Designing a minibinder against a bacterial C_GCAxxG_C_C family protein

An isoleucine in a loop of the target offered a hydrophobic foothold at a site otherwise rich in charged and polar side chains. The target was a bacterial C_GCAxxG_C_C family protein, and the binder was a helical minibinder of 94 residues. All structures and binding outcomes described here came from computation, and none was measured.

Target sequence: MNKFETTAANYYMNGFNCAQAVLVAYKEELSIPEKELLKISCGFGAGMGRLQNTCGAVSGAYMVIGLKFGKDSKEDNDAREKTYGLVREFDLEFKRKHISSNCKELLNCDLLSEDGQKYFKENNLSETICRKCVVDSVSILNKLLKK

Starting binder sequence: QESFSPEEQKVLRNFRQLLPLYMRRFEQYKADYPDDGLSDQEVLAKFMEILFERYGAILFSLDNLSEASKQRLAAIMDEELEQAKEEQSEEISQ

In silico complex, binder last:
Amino acid sequence: MNKFETTAANYYMNGFNCAQAVLVAYKEELSIPEKELLKISCGFGAGMGRLQNTCGAVSGAYMVIGLKFGKDSKEDNDAREKTYGLVREFDLEFKRKHISSNCKELLNCDLLSEDGQKYFKENNLSETICRKCVVDSVSILNKLLKK
Amino acid sequence: QESFSPEEQKVLRNFRQLLPLYMRRFEQYKADYPDDGLSDQEVLAKFMEILFERYGAILFSLDNLSEASKQRLAAIMDEELEQAKEEQSEEISQ
């Protein structure tokens, strides 16, 4: 694993969620304090607060893309279109590795239920699925960023 | 199934429930990305490989099964995935 992948995996395994791990892995390139990166991404974990929508590793990747290329003035529609193009490329590559970018579909259990939490823990899904999604999200990002 | 412990039976049931979900996702992927440069057979093989690798990682992470049980279950899963690929490939070729 390269430096970015290792950093993301370490944050994920040390108490941060998938979105936080992916975004913070790029902290040295983003000119934003780490604390702010962690805060803005926090709500996207567990597919947005355990609603199990978009995987946090995917959302974190989109935040990196947006911070690097995003439209920051009303006239810069080229930046928007570039950002959207990178998002669509990311989606294709992520689905080639994981089939779905939806947390519920990735885990096949309901994180808001007692039975789902038990299933998640008993099957080690944090490591067997979510950690891999974090590492693979960073791997895909690095290819798109030509690293 | 009578030769499998309750824990082994649970693993097989969970795996077998995933297979039709992956088949539906394969069909959706073909619909969403018809020109991605891969044949339908290549996509199918990739999806079955992902299912095998993913459920294999779950299986070998479990603490309530012996290594011998894990190896036997993995072989059964591999055999069922190969059969599913053959059946779907015949459908694709028609």

That isoleucine was Ile99, and the binder gathered Tyr22, Arg25, Phe47 and Ile50 around it. The binder's first helix ran past the target's Glu122, Asn108, Glu105, Arg96 and Leu92, while its second helix reached the stretch from Asn123 to Ile129. Each design was made by mutating the current lead and was compared with it, beginning with the starting binder.

The first design, Leu18→Asp in the binder's first helix, was predicted to stabilize the complex. Leucine had rested against the target's Asn108. Aspartate kept that contact and added a hydrogen bond to the target's Tyr119, so a polar side chain probably suited these polar neighbors better. Elsewhere, the binder's Tyr22 gained a hydrogen bond to Asn108, and its Leu51 met Ile99 as Arg25 drew away from it. This design became the current lead.

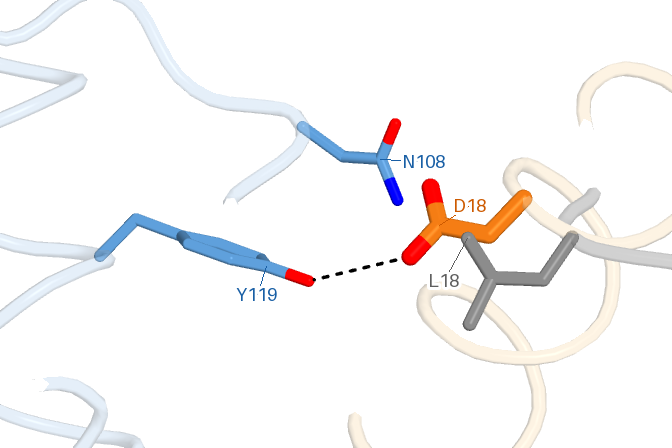
Leu18→Asp beside the target's Asn108 and Tyr119, with the old side chain in gray, the new one in orange and target residues in blue. Here and below, any dashes link polar atoms that lie close in one sampled model; the text follows the consensus of the predictions, so the two can differ.

Arg25→Lys, further along the same helix, was predicted to destabilize the complex severely. Arginine had hydrogen-bonded to the target's Asn108 and to the backbone of Glu105. Lysine instead formed a salt bridge with Glu105 and touched Ile99, while the new contacts of the binder's Tyr22 and Leu51 disappeared. The charge was unchanged, which suggested that the reach or shape of arginine's broad guanidinium group mattered here.

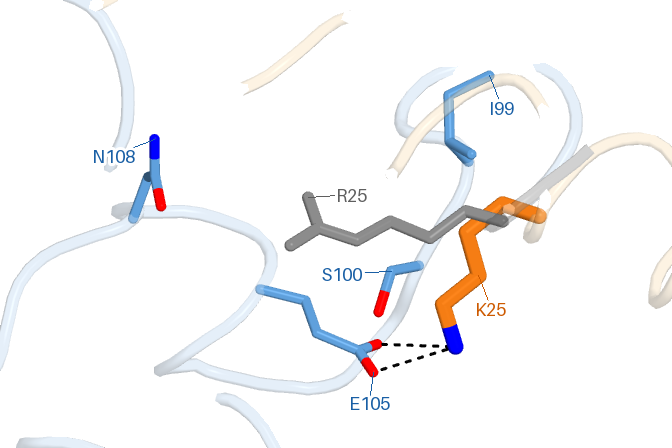
Arg25→Lys with the target's Ile99, Ser100, Glu105 and Asn108.

For Leu62→Glu, in the loop after the binder's second helix, the prediction was a large destabilization. Leucine had only grazed the target's Glu122, Asn123 and Asn124, and the mutant could not be placed on the target with confidence. Repulsion from Glu122 was one possible cause, but there were no reliable new contacts to check it against.

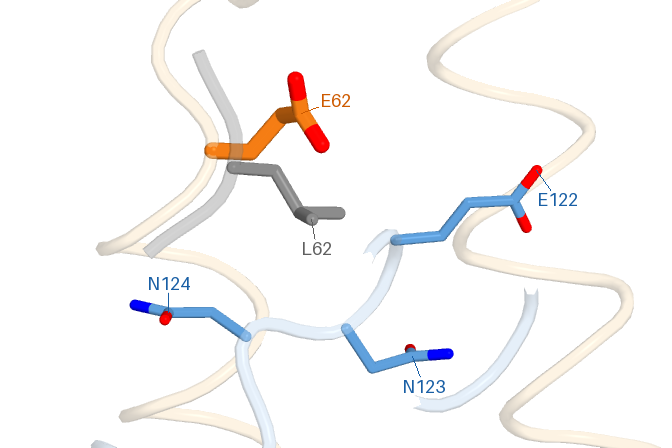
Leu62→Glu near the target's Glu122, Asn123 and Asn124.

Leu21→Phe, in the first helix, was predicted to destabilize the complex. The ring lay against the target's Asn108, which leucine had scarcely reached. However, the binder's Arg25 lost its hydrogen bond to Asn108, and its Tyr22 lost contact with Ile99. The bulkier side chain seemed to make its own contact at its neighbors' expense.

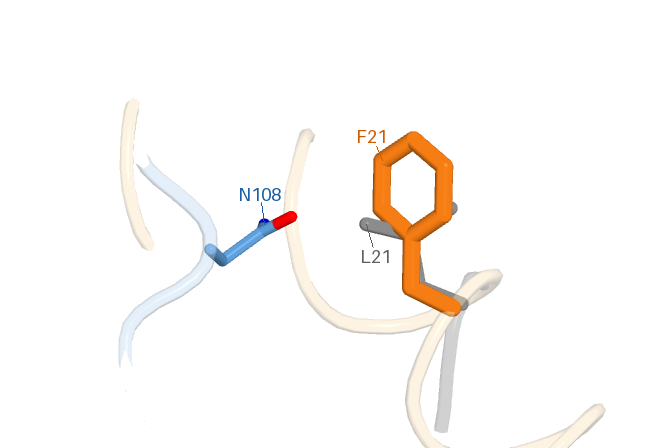
Leu21→Phe next to the target's Asn108.

Asp36→Glu, in the loop between the binder's first two helices, was predicted to stabilize the complex. Aspartate had hydrogen-bonded to the target's Arg96 through the backbone, whereas glutamate, one carbon longer, formed a salt bridge with it. The binder's Leu21 also settled against Asn108, and Tyr22 traded its bond to Asn108 for bonds to the backbone of Glu105 and Leu106. Tyr29 lost contact with the target's Lys95, and Tyr33 lost a hydrogen bond to Asp91. With so much rearranged, the gain could not be assigned to the salt bridge alone. The new lead carried Asp18 and Glu36.

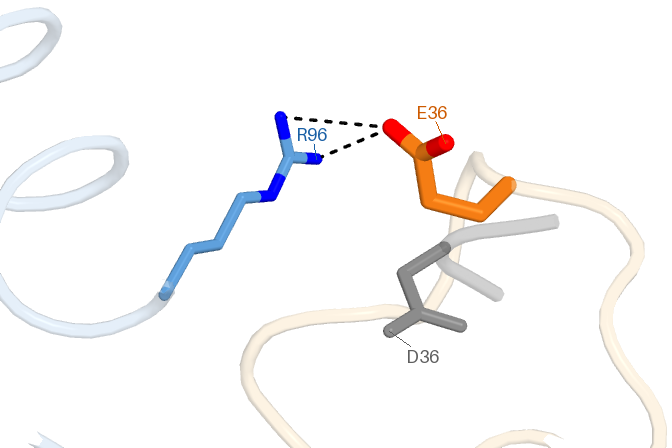
Asp36→Glu and the target's Arg96, with the old binder laid onto the new pose.

Ala57→Val, in the second helix, left the predicted stability about the same. Valine made fuller contact with the target's Thr128 than alanine had, but this small addition apparently counted for little, and the lead kept alanine.

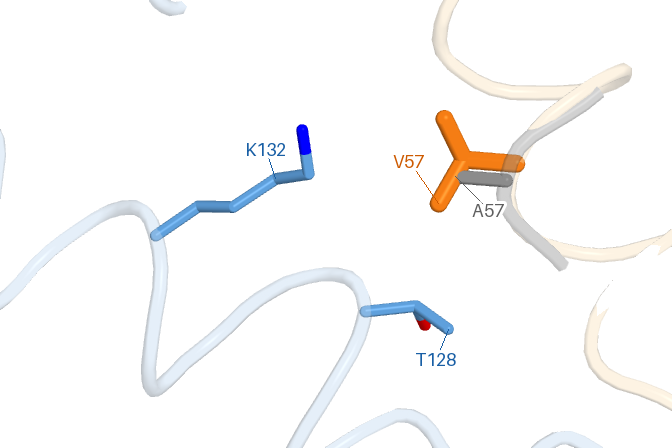
Ala57→Val with the target's Thr128 and Lys132.

The next design carried Asp32→Arg, at the end of the first helix, and was predicted to destabilize the complex. Aspartate had only brushed the target's Leu92 and Lys95. Arginine lay along both and along Arg96, to which it made a backbone hydrogen bond, but it brought a positive charge close to Lys95. The binder's Tyr22 regained its bond to Asn108 while losing Ile99 and the Glu105 backbone, and Asp18 lost a hydrogen bond it had been making to Asn108. Repulsion and these losses probably outweighed the added contact.

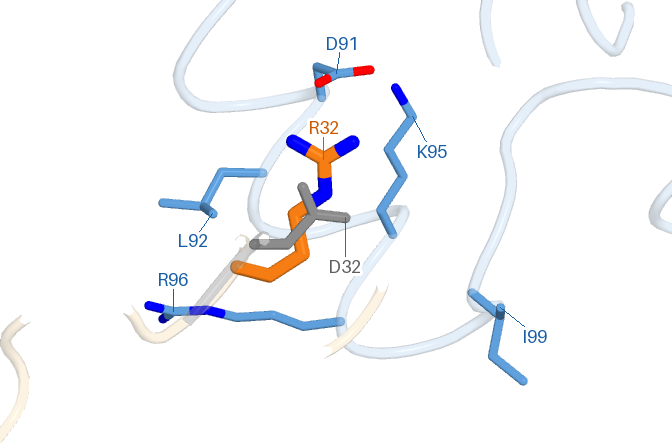
Asp32→Arg among the target's Asp91, Leu92, Lys95, Arg96 and Ile99.

Little change in stability was predicted for Glu53→Met, in the second helix. Glutamate had formed a salt bridge with the target's Lys132, and methionine found no lasting partner. The bridge therefore seemed dispensable, as ion pairs exposed to water often are. The mutation was not kept.

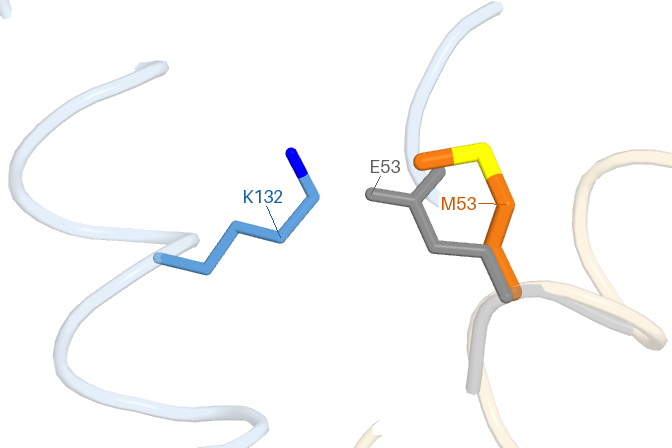
Glu53→Met near the target's Lys132.

Asp32→Glu was predicted neither to stabilize nor to destabilize the complex appreciably. The longer acid turned a faint contact with the target's Lys95 into a salt bridge, but the pairing may only have repaid the cost of taking both charges partly out of water. The lead retained Asp32.

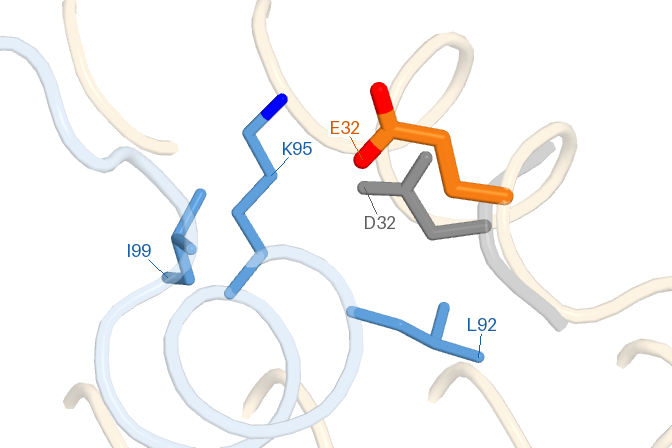
Asp32→Glu with the target's Leu92, Lys95 and Ile99.

With Leu21→Val, the complex was predicted to be about as stable as before. Valine still rested against the target's Asn108, although the binder's Arg25 lost its hydrogen bond to that residue. The position appeared to accept a smaller aliphatic side chain more readily than an aromatic ring. Leucine stayed in the lead.

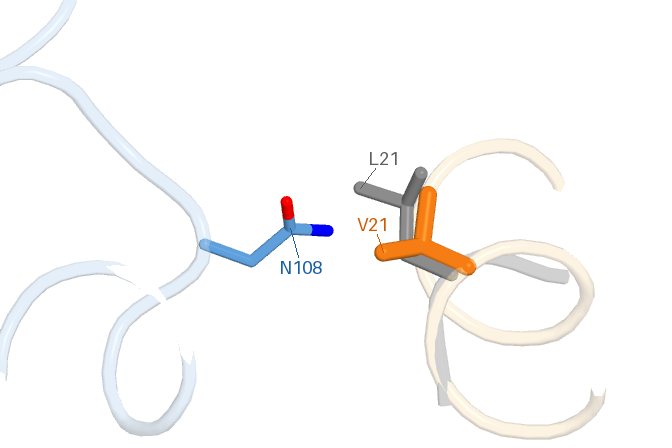
Leu21→Val beside the target's Asn108.

Glu36→Met made no real difference to the predicted stability. Methionine gave up the salt bridge and made only marginal contact with the target's Arg96. This suggested that the earlier gain at this position owed less to charge than to a longer side chain or the accompanying rearrangement. Glu36 was retained.

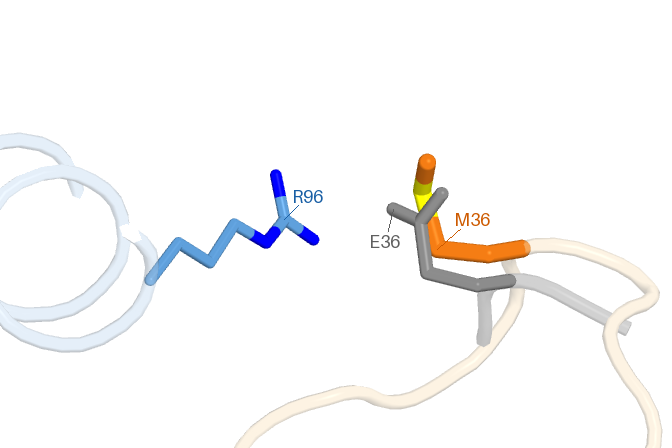
Glu36→Met and the target's Arg96.

Leu21→Ser and Arg54→Val, made together in the first and second helices, were predicted to destabilize the complex greatly. Serine hardly reached the target's Asn108. Arg54 had hydrogen-bonded to the backbone of the target's Leu106 and leaned on Ile129, whereas valine lost the bond and only skimmed Ile129. The binder's Tyr22 also lost its bond to the Glu105 backbone. Both mutations shortened a contacting side chain, and this design could not apportion the loss between them.

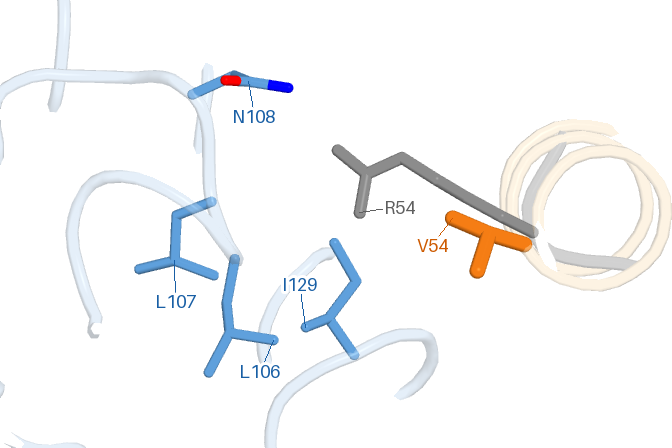
Arg54→Val with the target's Leu106, Leu107, Asn108 and Ile129.

Tyr29→Phe, in the first helix, was predicted to be roughly neutral for the complex. Removing the hydroxyl cost a hydrogen bond to the backbone of the target's Arg96, and the binder's Asp18 eased away from Asn108, but the ring stayed against Ile99. The hydroxyl thus appeared to be optional, though the lead kept tyrosine.

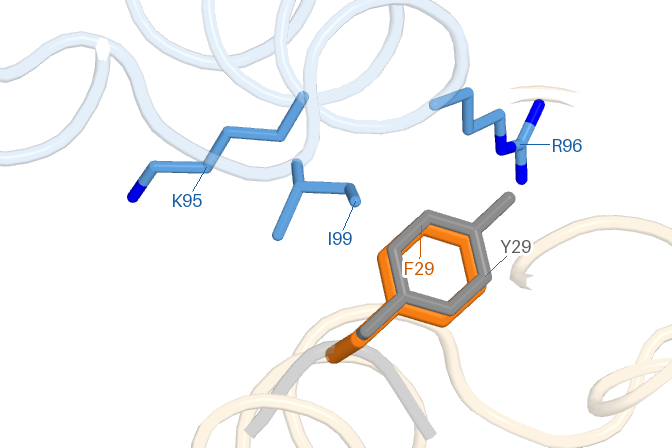
Tyr29→Phe near the target's Lys95, Arg96 and Ile99.

A design combining Tyr29→Met with Ile58→Pro was predicted to destabilize the complex sharply. Tyr29 had engaged the target's Arg96 and Ile99, and Ile58, in the second helix, had rested on Asn123 and Leu125. No dependable bound arrangement emerged for the double mutant. Proline lacks the backbone hydrogen that a helix needs, making it a natural suspect, but loss of the aromatic ring could also have contributed.

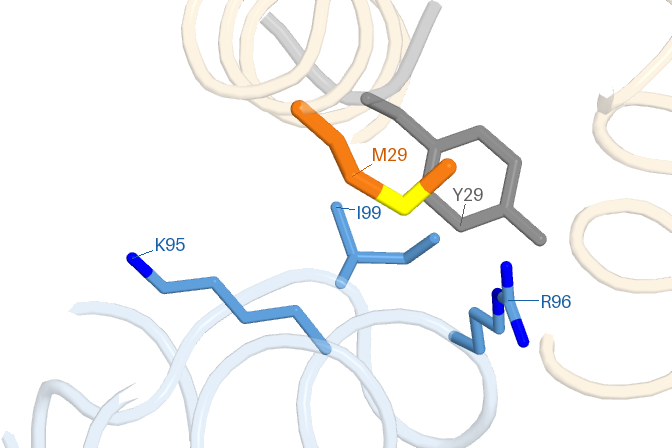
Tyr29→Met near the target's Lys95, Arg96 and Ile99.

A large predicted destabilization followed Arg54→Tyr. Tyrosine made only glancing contact with the target's Leu106, replacing neither arginine's hydrogen bond to that backbone nor its contact with Ile129. The binder's Tyr22 again lost its bond to the Glu105 backbone. Since this mutation was made alone, it showed that the position was sensitive in its own right, probably because reaching the backbone required a long, flexible hydrogen-bond donor.

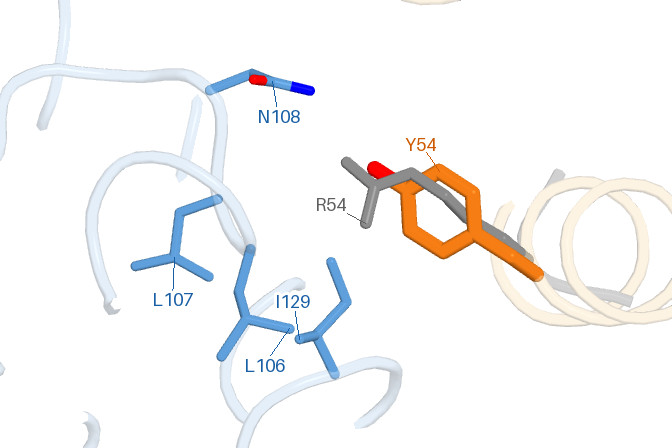
Arg54→Tyr with the target's Leu106, Leu107, Asn108 and Ile129.

Asp18→Ser was predicted to destabilize the complex markedly. Aspartate had both touched and hydrogen-bonded to the target's Asn108. Serine kept a hydrogen bond, but the binder shifted, bringing its Asn14 into hydrogen bonds with Asn108. Leu21 left Asn108, and Tyr22 lost its bonds to the backbone of Glu105 and Leu106. Polarity alone was evidently insufficient, and aspartate's size or charge may have helped hold the helix in place.

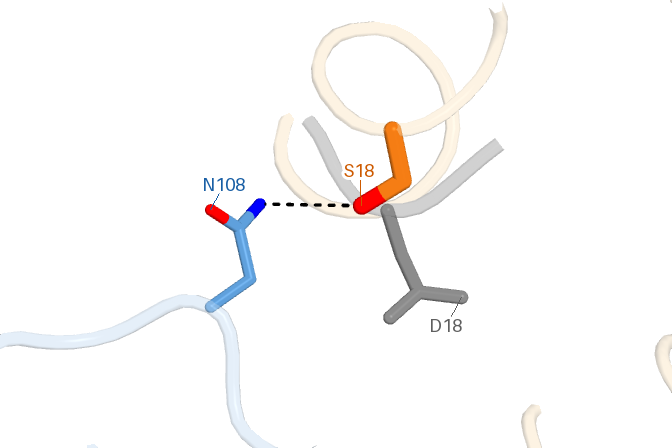
Asp18→Ser and the target's Asn108, with the old binder laid onto the new pose.

Gln28→Glu and Asp32→Leu, both in the first helix, were together predicted to stabilize the complex. Position 28 had no consistent target contact before or after. Leu32 nestled against the target's Leu92, Lys95 and Arg96 and made a backbone hydrogen bond to Arg96, much as arginine had, but without a positive charge. Leucine plausibly suited Leu92 and the hydrocarbon stems of the two basic residues, although neither mutation was tested alone.

Elsewhere, the binder's Lys10 came near the like-charged Lys118 of the target, and Arg25 exchanged its hydrogen bonds to Asn108 and the Glu105 backbone for a salt bridge with Glu105. Lysine at position 25 had made a similar exchange, so those bonds alone could not explain its poor result. Both mutations were carried forward.

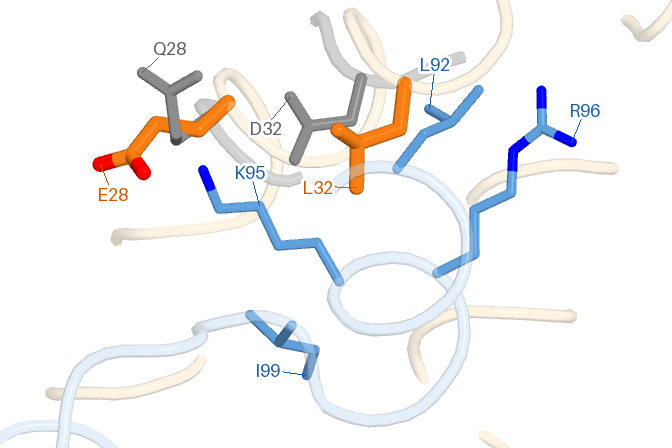
Asp32→Leu and Gln28→Glu with the target's Leu92, Lys95, Arg96 and Ile99.

This design was the best overall, carrying Leu18→Asp, Gln28→Glu, Asp32→Leu and Asp36→Glu. It was predicted to form a far more stable complex than the starting binder, and its interface was modelled with confidence.

Final binder sequence: QESFSPEEQKVLRNFRQDLPLYMRRFEEYKALYPDEGLSDQEVLAKFMEILFERYGAILFSLDNLSEASKQRLAAIMDEELEQAKEEQSEEISQ

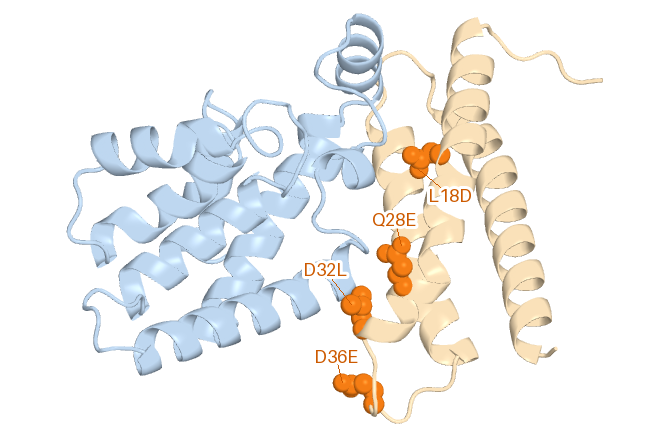
The whole final complex, with the target in pale blue, the binder in pale orange and the side chains that differ from the start as orange spheres.

Taken together, the predictions favored a binder that covered the target's Ile99 with hydrophobic side chains and answered the neighboring stretch from Glu105 to Asn108 with hydrogen bonds. The binder's Tyr22, Phe47 and Ile50 supplied much of that cover, though they were never mutated, and either tyrosine or phenylalanine served at position 29. The clearest preferences were for aspartate at 18, facing Asn108, and arginine at 25 and 54, facing Glu105 and the Leu106 backbone. Leucine or valine suited position 21, and glutamate or methionine suited 36. Leucine at 32, accompanied by Glu28, was favored against the target's Leu92, Lys95 and Arg96.

The predictions disfavored serine at binder position 18, an aromatic ring at 21 or 54, lysine at 25, a positive charge at 32 and glutamate at 62. They also disfavored Ser21 paired with Val54, and Met29 paired with Pro58. Salt bridges to the target's Lys95, Arg96 and Lys132 made little predicted difference by themselves, so the fit of a side chain appeared to be a better guide than charge pairing alone.